Target, threonyl-tRNA synthetase from Actinomycetes (possibly a single domain): MSNPIGYADRPGFHRSAAAWLAPTQLVILPISGTELPNAAALARRCARLGLRAQVVGPDRGGLGARIREARPVPYQAVIGAREASADHVAPRLRDGCRLDPQPVSDVIDRISALIAAHSTELWTDATS

Starting binder, a 64-residue minibinder: MSQIRNPNGQPMTDEDYLRMGRAFLRDSLKEFRRAGGASPALIERFLRNYRIFLDAYEEERAAR

The two are predicted to dock like this:
């Protein structure tokens, strides 16, 4: 078994990549298996908008570990039971910012708009 | 364009969806046991979520 050690594989050296360039733009993190249907549905909604999304379910580890693994991804979307019932999602940004739970449509529309605009900011507010 | 990706960054396969379905069922059954049985509200939520899951799978298959 070869064991290549290349500098190109070092973590953190892709941190300047804009969200619109990222190979995975959004990671969806259902807290438990009961939220997997909602996570899959969110991923389908993302795919219809051209967002590159993936679902990382609880079979891949606890929520904290999954968040750490997803840290290079521009956006993370956590879905617990309350969020699933309300069709809400709690967005997290790669820079560490956590946003309040919001309607899924609002979140994916904002992310899609920022990506379409080739924004270098992960999230804009009205003062931008 | 229409593809959901698995944790490896590849398009979701049928096996990925089977794994998700097994996890959904397992954890739904745990919820029923914790509640002391399946109330009408729990059953309705399970059936709604099952429909949501099936629709997502069928849409992904159709997009292939």
């Amino acid at each position: 078994m070869s064991n290549p050690i290349g500098y190109a594989d070092r973590p953190g050296f892709h941190r300047s990549a804009a969200a619109w360039l990222a190979p995975t733009q959004l990671v969806i993190l259902p807290i438990s298996g009961t939220e997997l249907p909602n996570a899959a549905a969110l991923a389908r909604r993302c795919a219809r908008l051209g967002l590159r999304a993936q679902v990382v379910g609880p079979d891949r580890g606890g929520l904290g570990a999954r968040i750490r693994e997803a840290r290079p991804v521009p956006y993370q979307a956590v879905i617990g039971a309350r969020e699933a019932s309300a069709d809400h999602v709690a967005p997290r940004l790669r820079d560490g910012c956590r946003l309040d739970p919001q309607p899924v449509s609002d979140v994916i529309d904002r992310i899609s708009a920022l990506i379409a605009a080739h924004s270098t900011e992960l999230w804009t507010d009205a003062t931008s | 364009m229409s593809q959901i990706r698995n944790p490896n960054g590849q398009p979701m396969t049928d096996e990925d969806y089977l794994r998700m379905g097994r996890a959904f069922l397992r954890d739904s059954l745990k919820e029923f046991r914790r509640a002391g049985g399946a109330s009408p509200a729990l059953i309705e939520r399970f059936l709604r979520n099952y429909r949501i899951f099936l629709d997502a799978y069928e849409e992904e298959r159709a997009a292939r």

The site on the target comprises a helical stretch from Gly33 to Arg48, a strand from Ala53 to Val56, and nearby Arg60. The binder lays two helices against the helical stretch and runs its N-terminal loop beside the strand. Each trial edits the parent sequence, the best binder so far. All structures and binding effects here are computed estimates that await experimental confirmation.

## Trial 1: F24L

Phe24, in the binder's first helix, rests against target Thr34 and Pro37. Variant F24L shows a large predicted loss in affinity. It has no reliable modelled placement on the target. Leucine is also hydrophobic, but probably cannot replace the broad aromatic face that covers the proline ring.

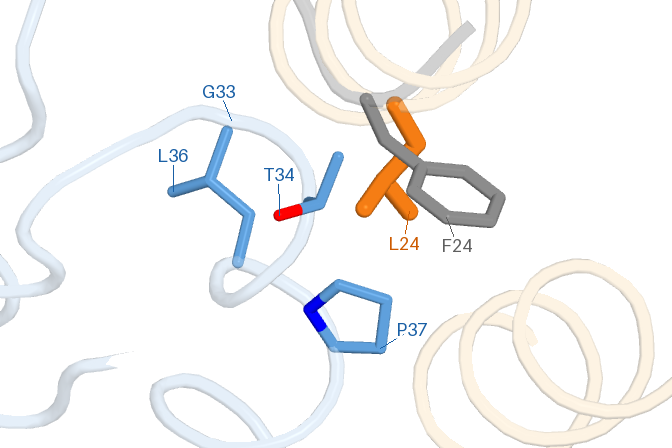
F24L overlaid on the parent's pose near target Gly33, Thr34, Leu36 and Pro37, with the old side chain gray, the new one orange and target residues blue. These views use one predicted model apiece and draw its polar contacts as dashes; the description keeps to bonds found in a majority of the models.

## Trial 2: N8V

Asn8, in the binder's N-terminal loop, only grazes target Arg60. For N8V, predicted binding is lower. Val8 makes no lasting contact, and binder Asn6 loses its backbone hydrogen bond to target Gln54. A branched, nonpolar side chain here may disturb the loop's path beside the strand.

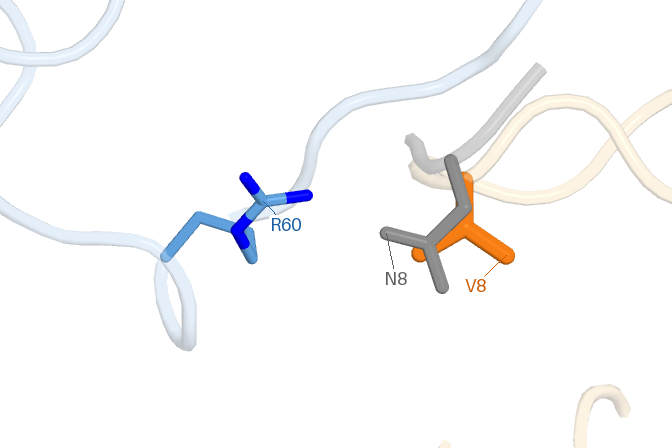
N8V, shown with target Arg60.

## Trial 3: E60K

Glu60, in the binder's second helix, forms a salt bridge with target Arg44. The E60K mutant looks like a large step backward in predicted binding. No dependable complex emerges. Reversing the charge probably replaces attraction to the arginine with repulsion.

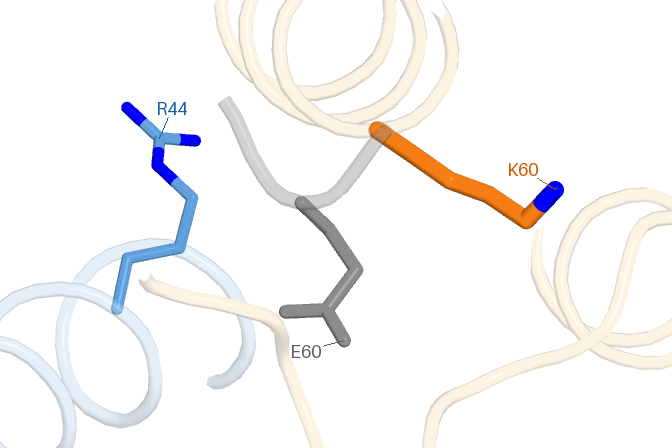
E60K, shown with target Arg44.

## Trial 4: E59M

The neighboring binder residue, Glu59, lies against target Arg44 and forms salt bridges with both Arg44 and Arg48. Given E59M, the expected binding is greatly diminished. The variant finds no well-defined position on the target. Methionine offers a long side chain but no charge, which suggests that nonpolar contact cannot substitute for the salt bridges.

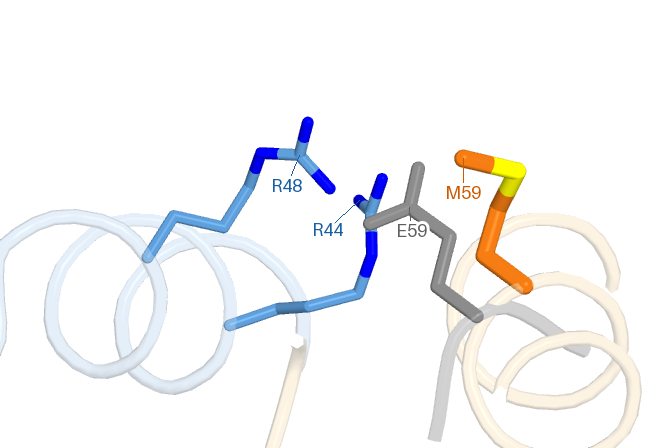
E59M, shown with target Arg44 and Arg48.

## Trial 5: D27N

Asp27, in the binder's first helix, sits against target Gly33 and hydrogen bonds to its backbone. One would expect the D27N variant to bind much more weakly than the parent sequence. Its placement is uncertain. Asparagine has nearly the same shape, so charge is the likely difference: a carboxylate suits the exposed backbone NH groups at the start of a helix, where Gly33 lies.

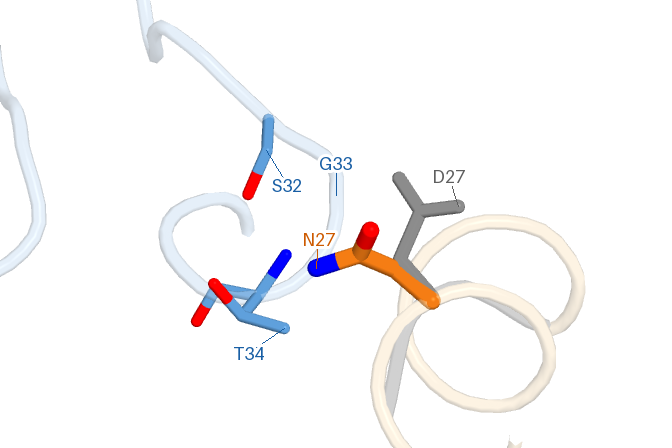
D27N overlaid on the parent's pose near target Ser32, Gly33 and Thr34.

## Trial 6: M1W

Met1, the binder's first residue, brushes target Ala47. M1W yields a binder predicted to grip the target less firmly than the parent sequence. Trp1 makes the same marginal contact, so the large ring finds no new surface to cover. The contacts do not explain the decline.

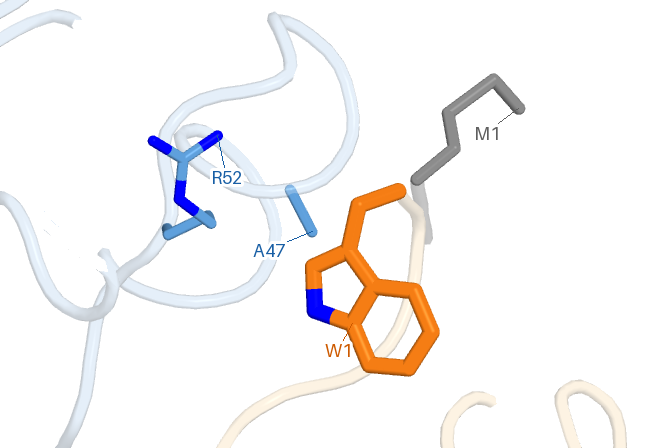
M1W, shown with target Ala47 and Arg52.

## Trial 7: E60Q

This edit replaces binder Glu60, the salt-bridge partner of target Arg44, with a neutral residue of similar shape. Variant E60Q shows a large loss in computed affinity. Gln60 has no persistent contact with the target. Binder Ile4 now reaches target Ala40 and binder Ala56 reaches target Arg44, but these gains do not compensate. Together with E60K, this suggests that the negative charge itself matters.

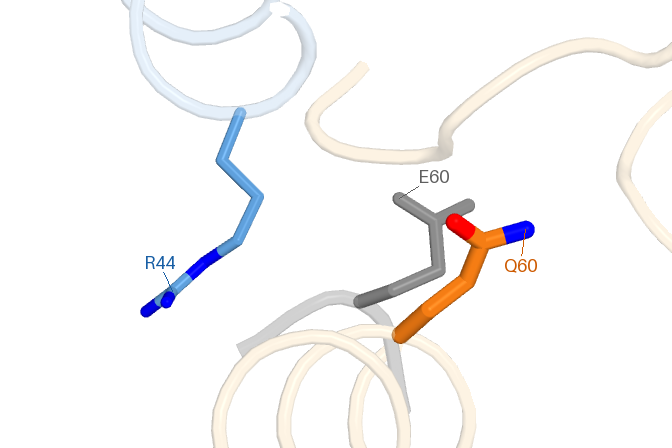
E60Q, shown with target Arg44.

## Trial 8: M20I

Met20, in the binder's first helix, nestles against target Leu36 and Ala40. For M20I, predicted binding is far lower. The modelled binder does not settle convincingly on the target. Isoleucine is shorter and branches next to the backbone, so it may lack the reach and flexibility that let methionine fit this patch.

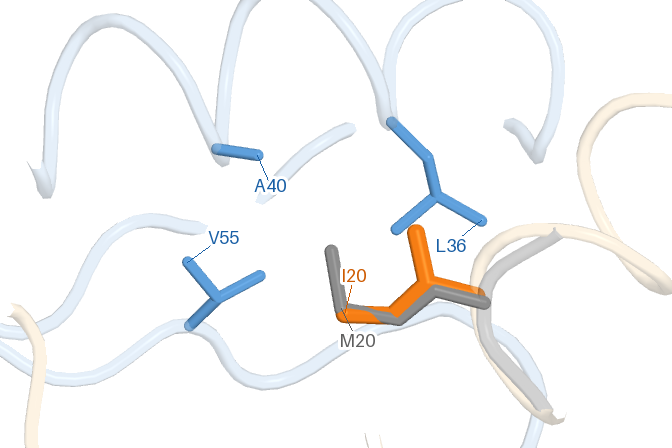
M20I overlaid on the parent's pose near target Leu36, Ala40 and Val55.

## Trial 9: I4M

Ile4, in the binder's loop, leans on target Ala43 and Arg44. In the prediction, the I4M mutant looks like a major setback. Met4 keeps Ala43 and reaches target Ala40 and Val55, but leaves Arg44. Touching more residues does not ensure a better fit. A compact side chain branched at the beta carbon may hold the loop in an extended shape better than flexible methionine does.

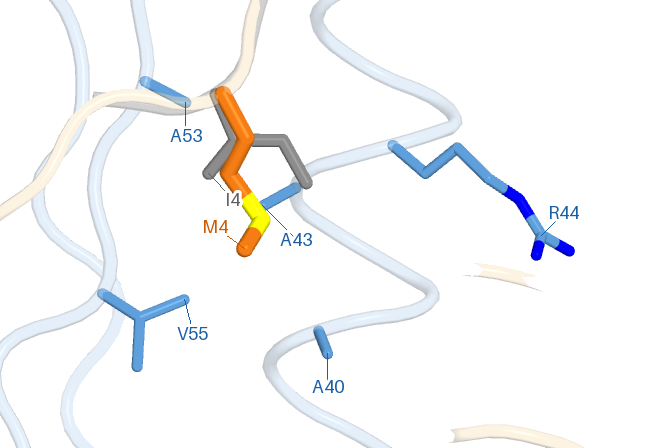
I4M, shown with target Ala40, Ala43, Arg44, Ala53 and Val55.

## Trial 10: P7A

Pro7, further along the binder's loop, contacts target Val56 and Arg60. Given P7A, the expected binding is greatly improved, and this variant becomes the parent sequence.

Ala7 stays against Val56, pairs backbone to backbone with target Val55, and makes hydrogen bonds involving the backbone with target Gln54 and Arg60. Binder Arg5 also pairs with the Val55 backbone, binder Asn8 hydrogen bonds to Arg60, and binder Glu59 settles against target Arg48. Proline has no backbone NH to donate, and its ring restricts the chain. Alanine removes both limits, probably letting the loop join the target's strand much as another strand of a sheet would.

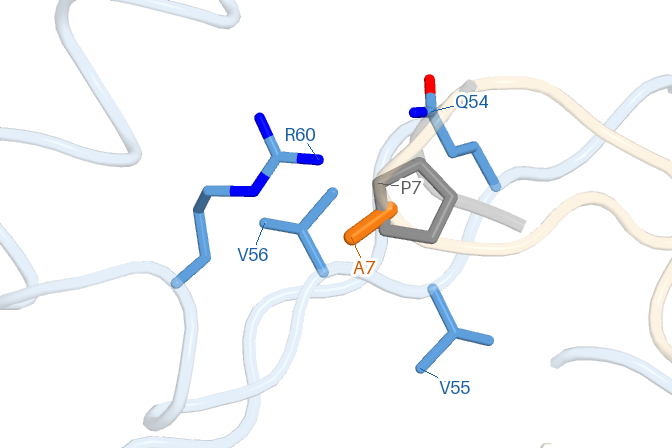
P7A, shown with target Gln54, Val55, Val56 and Arg60.

## Trial 11: N49A

Asn49, in the binder's second helix, lies against target Pro37. One would expect the N49A variant to bind much more weakly than the parent sequence, which now carries P7A. Ala49 still touches Pro37, while binder Ile4 loses a contact it makes with target Ala47 in the parent. The smaller side chain may cover the proline less completely, but the contacts hardly account for so large a drop.

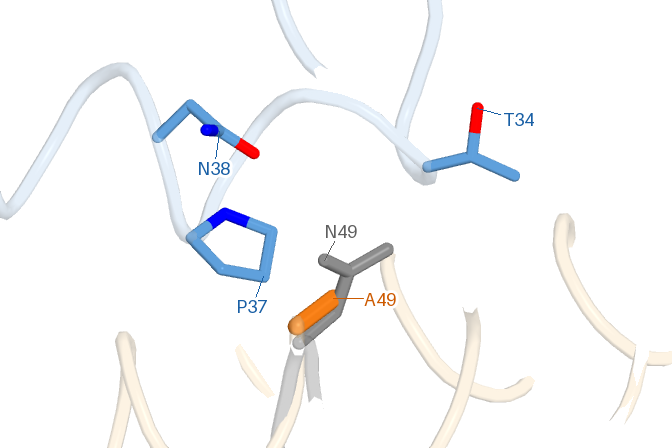
N49A, shown with target Thr34, Pro37 and Asn38.

## Trial 12: M1N

In the current parent sequence, binder Met1 has no consistent contact with the target. M1N yields a binder predicted to grip about as firmly. Asn1 is equally unengaged, as might be expected of a mobile chain end, and the edit is not kept.

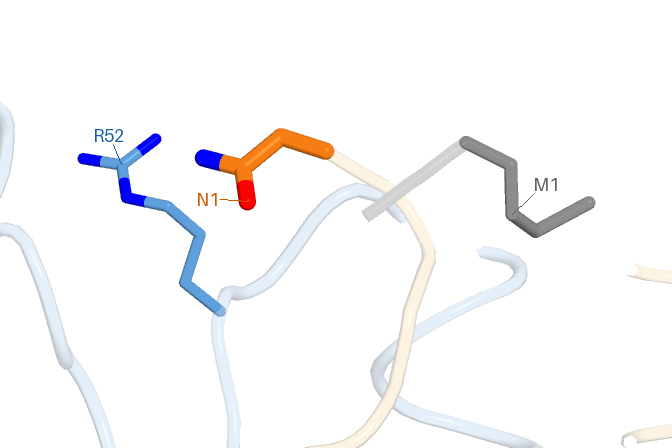
M1N near target Arg52, with the parent binder overlaid on the new pose.

## Trial 13: A63G

Ala63, near the end of the binder's second helix, has only glancing contact with target Arg44. Variant A63G shows a large predicted loss in affinity. Gly63 makes no stable contact, and the changes spread: binder Ile4, Met20 and Glu59 no longer rest against target Ala47, Ala40 and Arg48, respectively. Glycine favors helices much less than alanine does, so it may loosen the segment that presents binder Glu59 and Glu60.

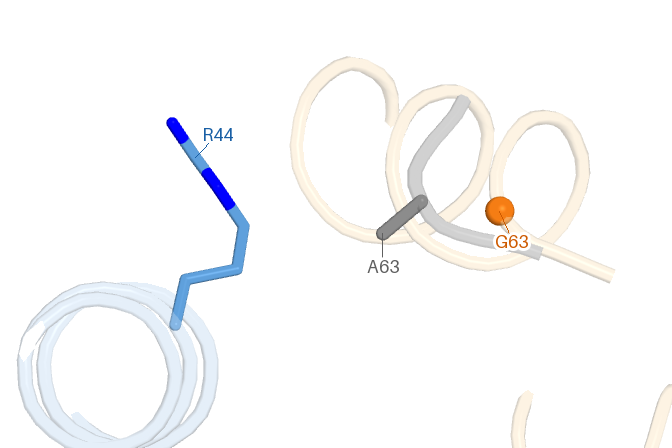
A63G, shown with target Arg44.

## Trial 14: M1S

This edit puts serine in place of binder Met1, which stays clear of the target in the parent sequence. For M1S, predicted binding is essentially steady, and the parent is retained. Ser1 also remains free. The terminus appears to tolerate small polar residues without gaining from them.

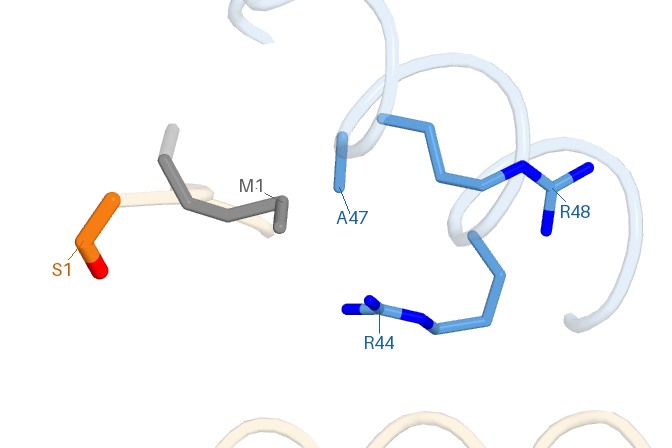
M1S, shown with target Arg44, Ala47 and Arg48.

## Trial 15: E59D

Binder Glu59 now lies against both target Arg44 and Arg48 and forms salt bridges with them. In predicted binding, the E59D mutant looks about even with the parent sequence and is not adopted. Asp59 keeps the salt bridges but gives up the close packing, and binder Ile4 loses target Ala47. Set beside E59M, this suggests that charge matters more than length here.

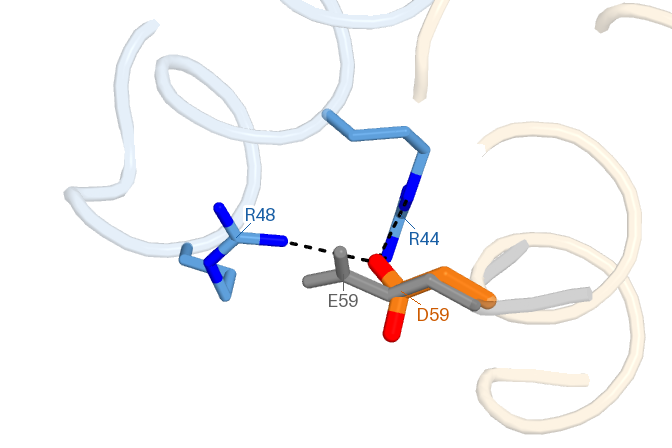
E59D, shown with target Arg44 and Arg48.

## Trial 16: A56L

Ala56, in the binder's second helix, faces and touches target Ala40. Given A56L, the expected binding is largely unaltered, so the parent sequence stands.

Leu56 covers target Ala40, Ala41 and Arg44. Binder Ser2 gains a backbone hydrogen bond to Arg44, and binder Asn49 hydrogen bonds to target Asn38. However, binder Ile4 shifts from target Ala47 to Ala40, while binder Arg5 and Asn6 lose their backbone hydrogen bonds to target Ala53 and Gln54. The added bulk seems to trade strand pairing for helix contact.

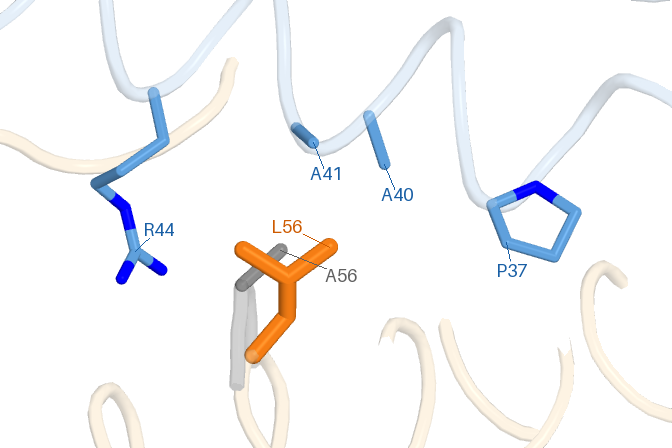
A56L, shown with target Pro37, Ala40, Ala41 and Arg44.

## Trial 17: S2D

Ser2, near the binder's N-terminus, makes no sustained contact with the target. One would expect the S2D variant to bind about as tightly as the parent sequence, which remains in place. Asp2 skims target Ala47, and binder Glu60 loses some packing against target Arg44. The new carboxylate forms no salt bridge, which may be why it brings no benefit even on this arginine-rich target.

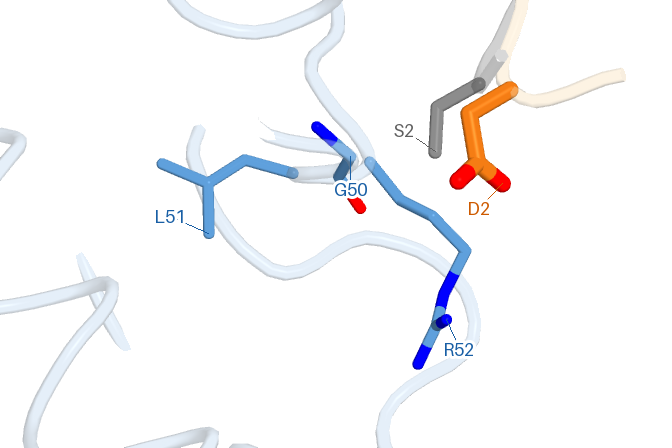
S2D, shown with target Gly50, Leu51 and Arg52.

## Trial 18: I4V

In the parent sequence, binder Ile4 contacts target Ala43, Arg44 and Ala47. I4V yields a binder predicted to grip the target more firmly, and the edit is kept. Val4 retains Ala43 and Arg44 but releases Ala47, and binder Met20 loses target Ala40. The contacts alone do not explain the gain. Valine keeps the beta branch that methionine lacks, and its smaller size may let the loop sit more comfortably beside the strand.

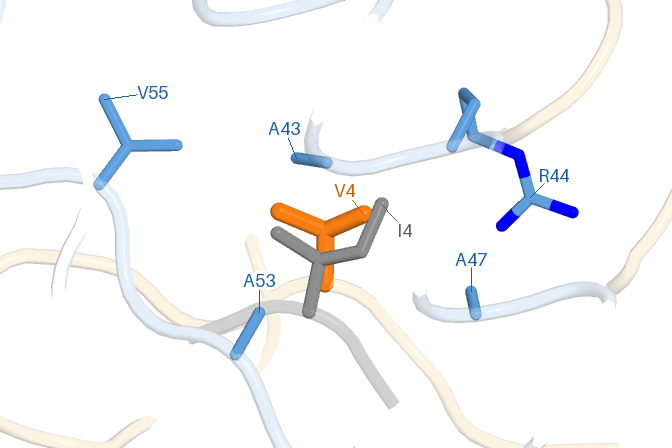
I4V, shown with target Ala43, Arg44, Ala47, Ala53 and Val55.

## The final design and what the target wants

The best design carries P7A and I4V. It is predicted to bind far better than the starting binder, with a confidently modelled interface.

Final sequence: MSQVRNANGQPMTDEDYLRMGRAFLRDSLKEFRRAGGASPALIERFLRNYRIFLDAYEEERAAR

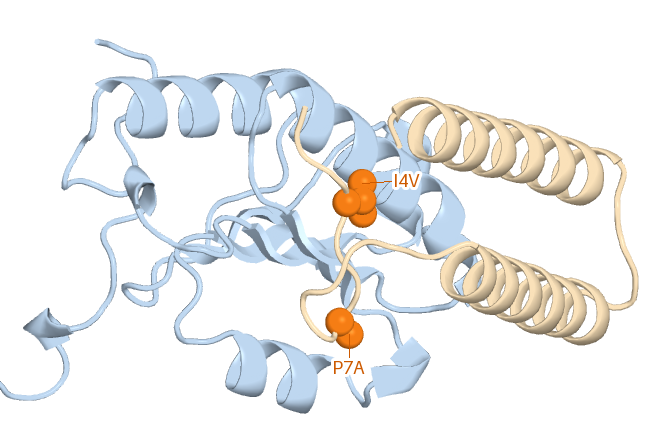
The final complex, with the target pale blue, the binder pale orange and the side chains that differ from the start as orange spheres.

Along the target's strand, the predictions favor a loop free to make backbone hydrogen bonds. Binder residues 5 to 7 engage target Ala53 to Val55, with alanine preferred to proline at position 7 and binder Asn8 bonding to target Arg60. Position 4 suits a compact, branched side chain, valine being the best tried.

On the target's helix, the predictions favor aromatic Phe24 in the binder, joined around target Pro37 by binder Asn49, Ile52 and Phe53, although the last two are untested. Binder Met20 supplies a long, flexible side chain against target Leu36, and position 56 accepts alanine or leucine. Acidic binder residues hold both ends of this helix: Asp27 at target Gly33, and Glu60 with either glutamate or aspartate at position 59 at target Arg44 and Arg48.

The changes to avoid, by these predictions, are neutralizing or reversing those charges, shortening the side chains at binder positions 20, 24 and 49, and introducing tryptophan at 1, methionine at 4, valine at 8 or glycine at 63. Small polar substitutions at the binder's first two positions are expected to make little difference.